# Minibinder design against a mycobacterial anti-sigma regulatory factor

An arginine surrounded by small and hydrophobic side chains marks this mostly helical site on the anti-sigma regulatory factor, a Ser/Thr protein kinase from Mycobacteriaceae. All structures and binding effects described here are inferred by computation, and none has been observed experimentally.

Target sequence: MIDSMPPAEVANAERFERFGLDADAEAVARVRQDFAGWLKRFFDLDSVRCSDLVLAINEALANSAEFAYVLADSPGTIDIEATHLADEQKLIVFISDRGTWRTPQTDPAPRTRGRGIPLMETLSDDYAIEKSADGTRVRMEWHGVGRT

Starting minibinder, 67 residues: SREHIVDRIILLIRIVDPDFSEEKAEEIKNYTPSQIEDYYVNLLKEFGIDPSKSIYMTLVVDFINEL

In silico complex, binder last:
Amino acid sequence: MIDSMPPAEVANAERFERFGLDADAEAVARVRQDFAGWLKRFFDLDSVRCSDLVLAINEALANSAEFAYVLADSPGTIDIEATHLADEQKLIVFISDRGTWRTPQTDPAPRTRGRGIPLMETLSDDYAIEKSADGTRVRMEWHGVGRT
Amino acid sequence: SREHIVDRIILLIRIVDPDFSEEKAEEIKNYTPSQIEDYYVNLLKEFGIDPSKSIYMTLVVDFINEL
């Protein structure tokens, strides 16, 4: 055991990590607020850009919390990790779950092409979504992110 | 700025309501924070979403608190 806080909750200038979050609204809201605080503490971002990053990661978190585990018998988990590459002024975020993003048949608010350009695509500088039998992993990047 | 925060809230509305119009978006730009919150609560209810369990509702509240 290290002589300080355990590494499971990491928030320093290079890393933000939260693993094993409950896939529910309370856990997502808390980690989103923690992430926003991390951004404001360490990076030279104005409030506009901070809100854009927070909105982008909220979209991935919401998909995992609301749609990934719809058919699962037990509560799922979400992982979020972010890395700041200072030499490249790049912020990379990964959000992972073990479910399959399912849109309910009767959900009146499905995202569609042409009207629902994903917020991740719109608000990040680069993104990718990898779906497999083992779950979904979202990667988002922002460029020009300097340290304070 | 208030203008940017409201634009972000409009994006959150469009996630829930795919038929949300530009005309309504222009109206909402003149809403007070309380009117925006009430609008979003009623929107979620119309689409069968419990506002007390909605991640999007929590984000709308966070944005309103930045105004």

That arginine, target R32, meets T58, L59 and D62 on the binder's helix 4. Earlier in that helix, I55 sits among target A25, V28, A62 and E66, and Y56 reaches target E59. From the binder's helix 1, H4 and R8 engage target D52.

Each round makes swaps in the running best binder and is compared with it. The swaps carry forward only if the variant ranks higher.

## Round 1: R8H/I55H

R8H/I55H is predicted to destabilize the complex severely, and the starting design stays the running best. No reliable pose emerges, so only the old contacts offer clues. Binder R8 forms a salt bridge with target D52, which a shorter, mostly neutral histidine would struggle to keep. The other histidine puts a polar ring into the largely hydrophobic pocket that holds binder I55.

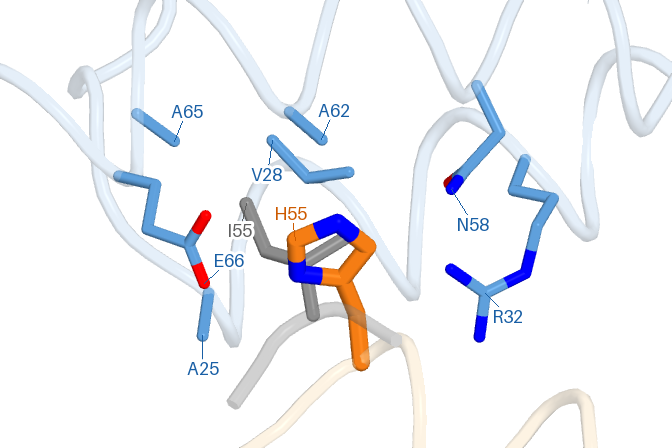
I55H near target A25, V28, A62 and E66, with the old side chain gray, the new one orange and target residues blue. Here and below, any dashes link polar atoms that lie close in one sampled model; a bond that most other predictions lack is treated as absent in the text.

## Round 2: E27K/Y56R

E27K/Y56R ranks far higher and becomes the running best. Binder Y56 hydrogen-bonds to target E59 and rests against target A62, whereas R56 forms salt bridges with target E59 and E66. Binder I15 also gains contact with target R115. A positive charge beside these glutamates is the likeliest explanation, since position 27 in helix 2 makes no lasting contact, though the swaps are not tested separately.

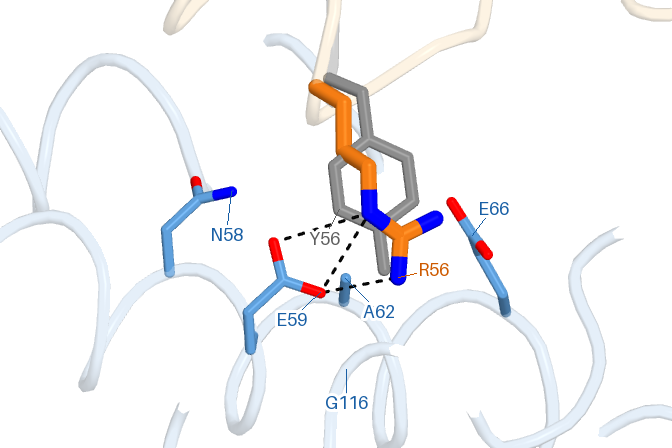
Y56R with target N58, E59, A62 and E66.

## Round 3: H4E/L11F

With H4E/L11F, predicted binding is sharply reduced. In helix 1, glutamate keeps H4's contact with target V48 but loses its hydrogen bonds to target S51 and D52, and the aspartate may repel it. Binder L11 lies against target L119, while F11 only grazes target L55. Either loss could matter.

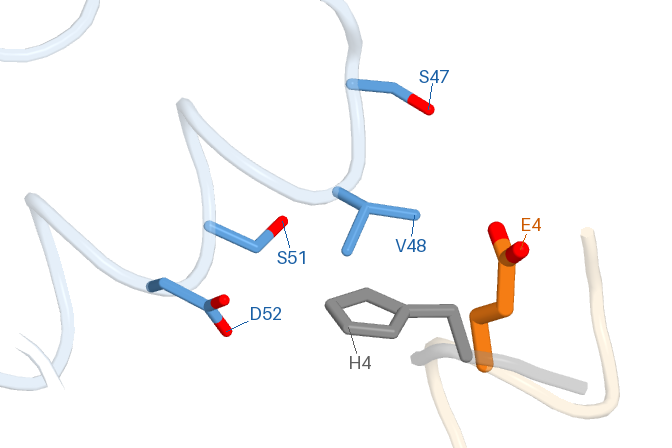
H4E with target S47, V48, S51 and D52.

## Round 4: T32S/I55A

T32S/I55A leaves predicted binding about unchanged and is not kept. Binder loop position 32 has no stable contact before or after. Alanine at 55 gives up target A25 but still meets V28 and A62, and its backbone hydrogen-bonds to target E66. The binder's I15–R115 and R56–E66 contacts with the target also lapse. This design apparently tolerates an underfilled pocket.

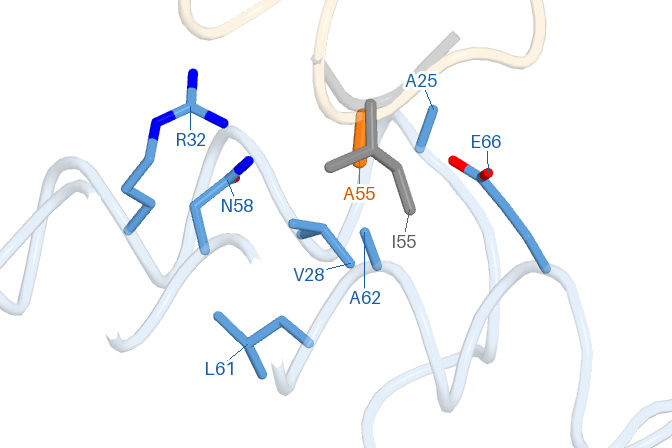
I55A with target A25, V28, A62 and E66.

## Round 5: R14M/V16A

The R14M/V16A variant ranks about level with the running best, which stays in place. Neither original helix 1 residue engages the target consistently. Afterward, binder M14 merely brushes target R115 and A16 remains uninvolved, which fits positions at the margin of the interface.

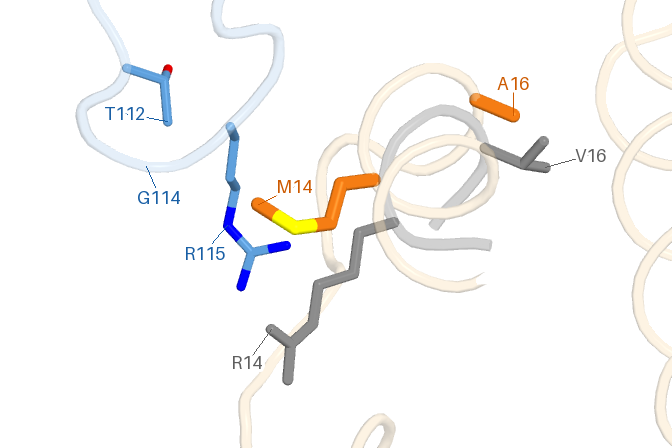
R14M/V16A with target T112, G114 and R115.

## Round 6: N30K/F63W

N30K/F63W is predicted to stabilize the complex, and both swaps join the running best. In helix 4, F63 lies against target S51, while the larger W63 packs against target L55. Leucine is a more hydrophobic partner for an aromatic ring, which may explain the gain despite the loss of the binder's I15–R115 and R56–E66 contacts with the target. Position 30 in helix 2 has no persistent contact, although an indirect contribution remains possible.

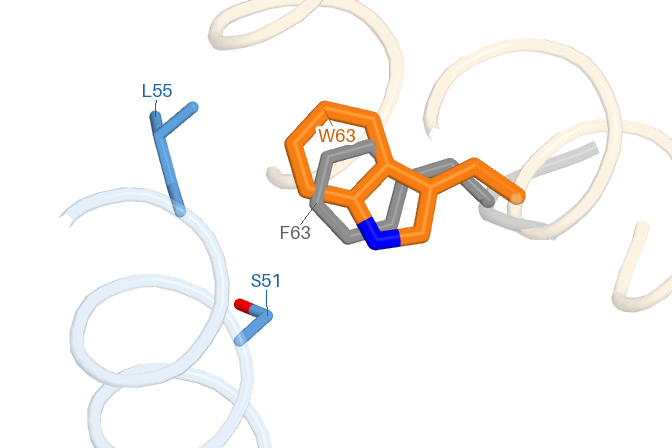
F63W with target S51 and L55.

## Round 7: R8Y/L59A

R8Y/L59A is predicted to bind much worse. Binder Y8 touches target S51 and L55 and hydrogen-bonds to D52 and the V48 backbone, but the salt bridge to D52 is gone, as is binder H4's hydrogen bond to it. Shortening binder L59 keeps target R32 in reach while abandoning L55 and N58. New contacts from binder I15 and P18 to target R115, and from R56 to target E66, evidently do not compensate.

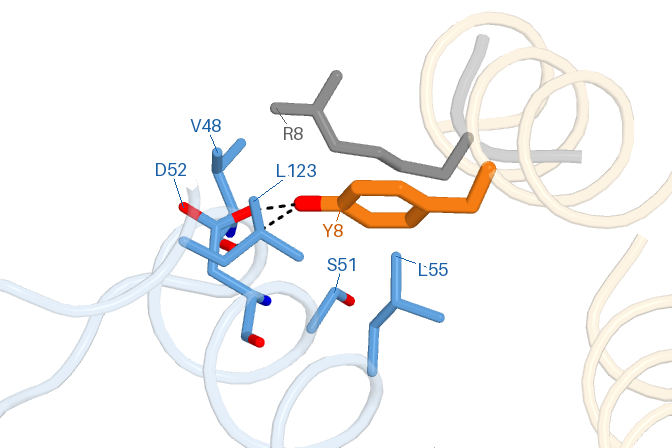
R8Y with target V48, S51, D52 and L55.

## Round 8: S54M/D62Y

Predicted binding falls steeply with S54M/D62Y. Binder D62 pairs with the charge of target R32 and hydrogen-bonds to Q33, whereas tyrosine only leans on Q33. Binder T58 also loses target A29. Loop position 54 skims target E66 as either residue, so the missing carboxylate is the more probable cause.

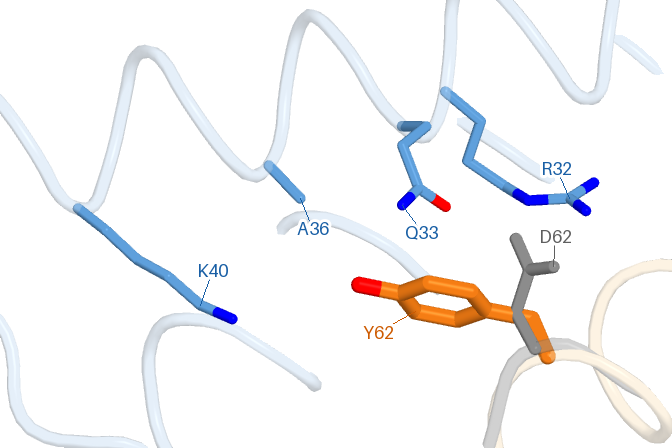
D62Y with target R32, Q33, A36 and K40.

## Round 9: L12G/I55E

L12G/I55E ranks far lower, and the variant has no dependable pose. Binder I55 fits among target A25, V28, A62, A65 and E66, where a glutamate would face nonpolar groups and a like charge. Binder L12 makes only glancing contacts with target L55, E59 and L119, but glycine could weaken helix 1 itself.

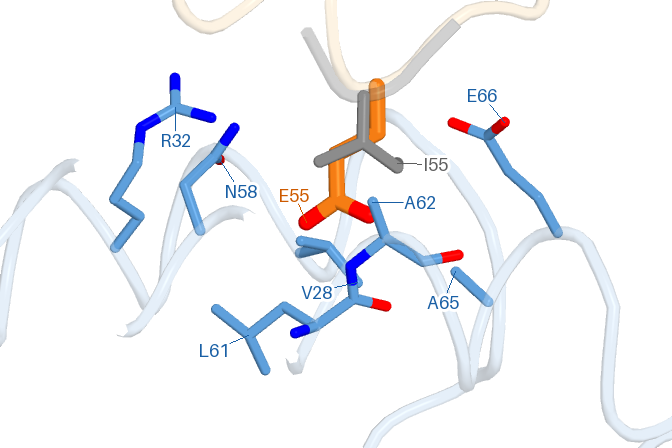
I55E, with the variant laid onto the earlier design's pose, beside target V28, A62, A65 and E66.

## Round 10: R56Y/L59Y

R56Y/L59Y is predicted to destabilize the complex greatly, with no convincing placement on the target. Restoring tyrosine at binder position 56 removes the charge that pairs with target E59. The starting design has a pose with Y56, however, so suspicion also falls on Y59, which may crowd the space leucine fills among target R32, L55 and N58.

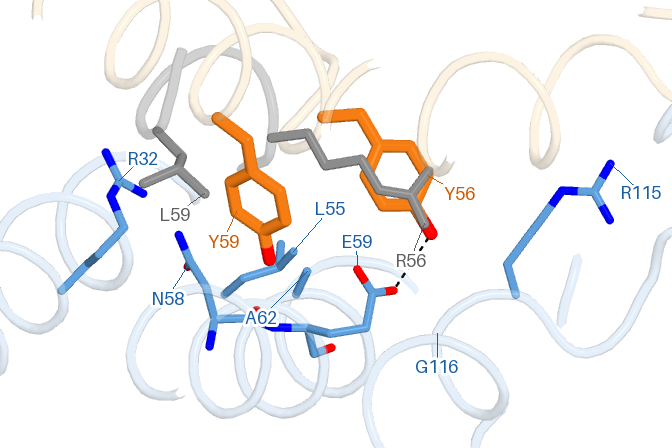
R56Y/L59Y with target R32, L55, N58 and E59.

## Round 11: I55A/W63L

The I55A/W63L variant is predicted to bind far worse. Binder A55 keeps target A25, V28 and A62 but no longer packs against A65 or E66. Binder L63 loses tryptophan's contact with target L55 and just grazes S51. Binder D62 drops its hydrogen bond to target Q33, although I15 gains target G116 and R56 gains target N63 and E66. Since I55A is tolerated in round 4, W63L is the stronger suspect, with the caveat that the surrounding design differs.

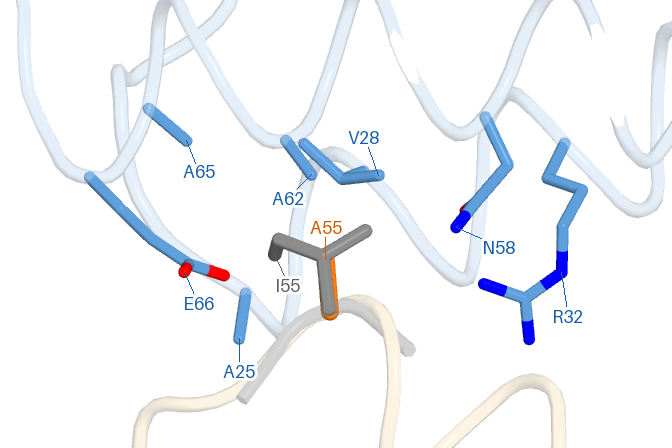
I55A with target A25, V28, A62, A65 and E66.

## Round 12: K53R/I55F

K53R/I55F ranks lower. Binder F55 covers the same target residues as isoleucine and adds D24, but the backbone hydrogen bond to target E66 disappears. Perhaps the ring is too bulky to let the helix sit as before. In the binder's preceding loop, K53 brushes target A25 and E66, and R53 only A25.

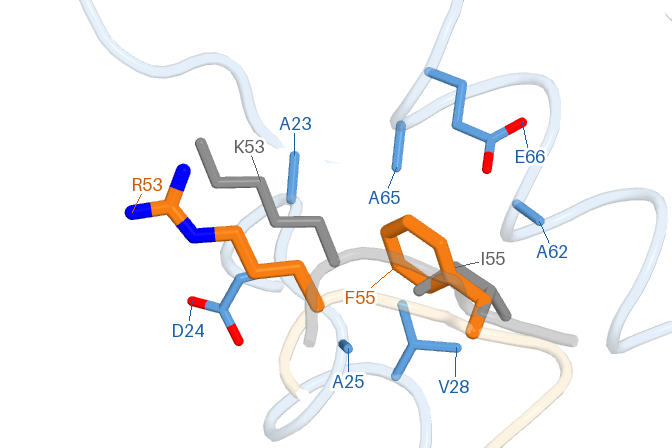
K53R/I55F with target D24, A25, V28, A62, A65 and E66.

## Round 13: I55M/D62E

Predicted binding is reduced by I55M/D62E. Binder M55 trades target E66 for D24, and its backbone hydrogen bond moves to target R32. Binder E62 preserves aspartate's interactions with target R32 and Q33, while T58 loses target A29. The longer side chains may nudge helix 4, but the contacts do not show which is responsible.

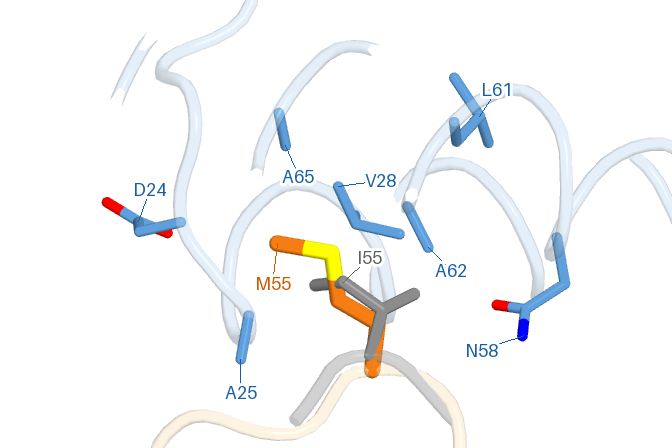
I55M with target D24, A25, V28, A62 and A65.

## Round 14: I55L/T58V

I55L/T58V brings a large drop in predicted binding. Binder L55 gains target A29 and stops packing against A65 and E66, though the backbone hydrogen bond survives. Binder T58 rests on target A29 and hydrogen-bonds to R32 through both side chain and backbone, whereas valine hardly reaches either. Binder D62 also loses its hydrogen bond to target Q33. Valine resembles threonine in shape, so the hydroxyl plausibly matters.

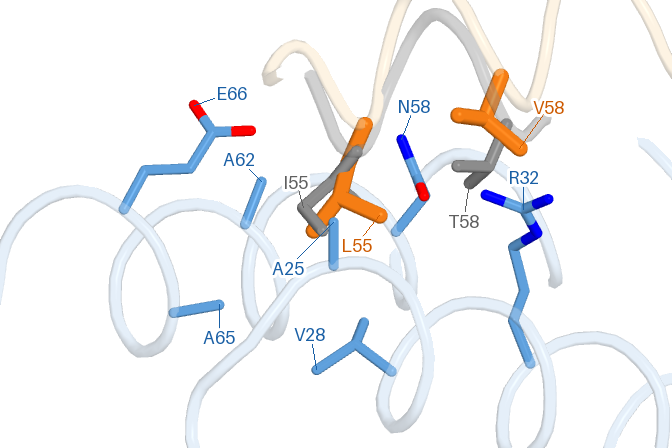
I55L/T58V with target A25, V28, R32, A62, A65 and E66.

## Round 15: R56L/T58I

R56L/T58I ranks much lower and yields no trustworthy pose. Both swaps put hydrocarbon where helix 4 meets a charge. Leucine cannot replace binder R56's salt bridge to target E59, and isoleucine lacks the hydroxyl that T58 offers target R32. Their separate costs are unknown.

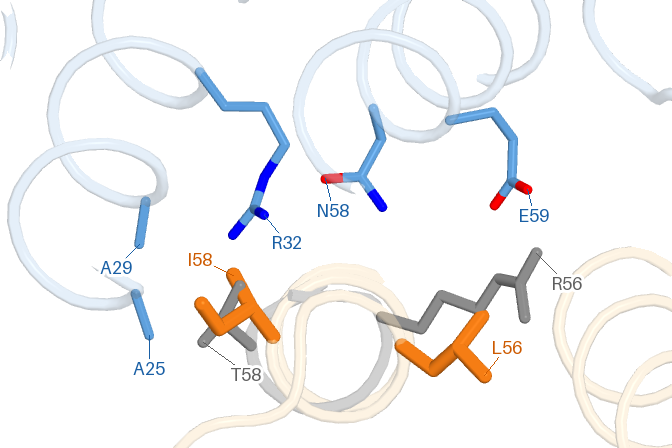
R56L/T58I, with the variant laid onto the earlier design's pose, beside target A29, R32 and E59.

## Round 16: L59F/E66R

L59F/E66R is predicted to destabilize the complex markedly. Binder F59 keeps leucine's partners, target R32, L55 and N58, but binder W63 shifts from target L55 to S51, suggesting that the rings crowd each other. Binder I15 gains target R115. Near the end of helix 4, the binder's E66 lightly touches target K40, while arginine loses that contact and may be repelled.

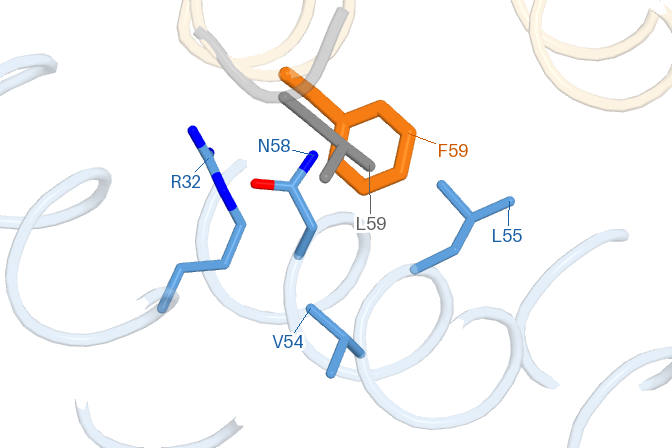
L59F with target R32, V54, L55 and N58.

## Round 17: K53M/R56H

With K53M/R56H, the design is predicted to bind much worse. Binder H56 still touches and hydrogen-bonds to target E59, but forms no salt bridge. Binder I55 loses target A65, and binder L59 loses target L55. Methionine at 53 keeps lysine's faint contacts with target A25 and E66, which points to position 56, although both swaps remove positive charge.

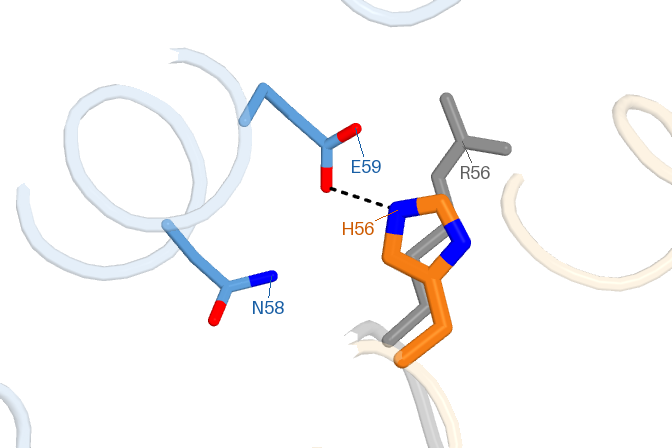
R56H with target N58 and E59.

## Round 18: S1E/I55Y

S1E/I55Y ranks lower than the running best. The binder's first residue only skims target S47, before and after. Binder Y55 keeps isoleucine's packing partners, adds target D24 and hydrogen-bonds to the A23 backbone, yet loses the backbone hydrogen bond to target E66. As with phenylalanine, the extra reach may come at the expense of fit.

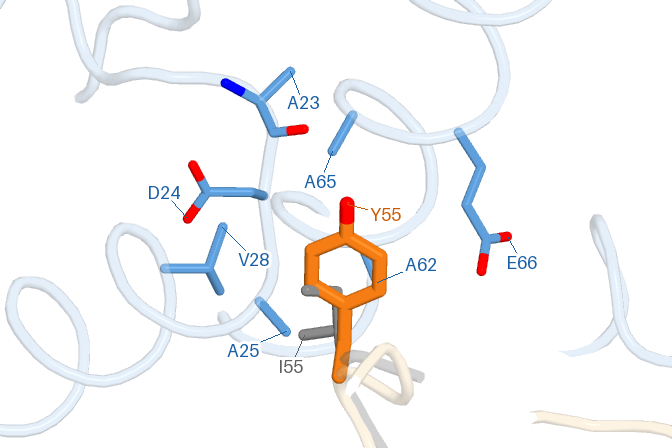
I55Y with target A23, D24, A25, V28, A62, A65 and E66.

## What this target wants from a binder

The best design overall comes from round 6 and carries E27K/N30K/Y56R/F63W. It ranks far above the start, and its interface is predicted with confidence.

Final sequence: SREHIVDRIILLIRIVDPDFSEEKAEKIKKYTPSQIEDYYVNLLKEFGIDPSKSIRMTLVVDWINEL

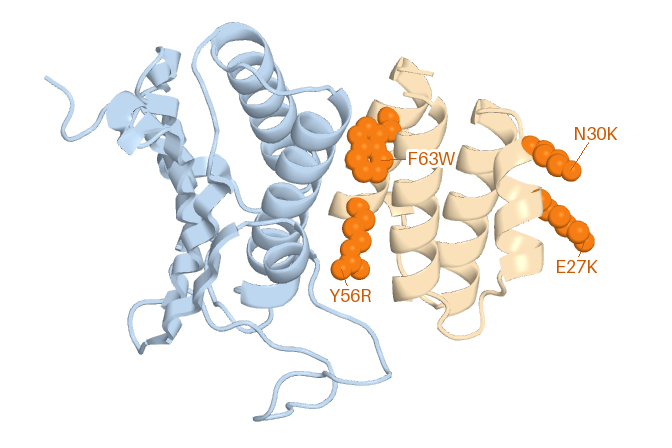
The final complex, with the target pale blue, the binder pale orange and side chains that differ from the start as orange spheres.

Because the swaps come in pairs, preferences at single positions are inferences. The predictions favor an interface carried by binder helix 4, with each charged target residue given a suitable partner: arginine at 56 for target E59, and threonine at 58 with aspartate at 62 for target R32. On helix 1, they favor histidine at 4 and arginine at 8 beside target D52.

For packing, the predictions favor leucine at binder position 59 and tryptophan at 63, both against target L55, and isoleucine at 55 in the pocket around target V28 and A62. Alanine is tolerated there in one setting, but no replacement ranks higher.

The predictions argue against polar or aromatic residues at binder position 55, a smaller or bulkier residue at 59, an acid at 4, and a purely hydrophobic side chain at 58. Above all, they disfavor giving up the salt bridges at 8, 56 and 62, even where the replacement still touches the target.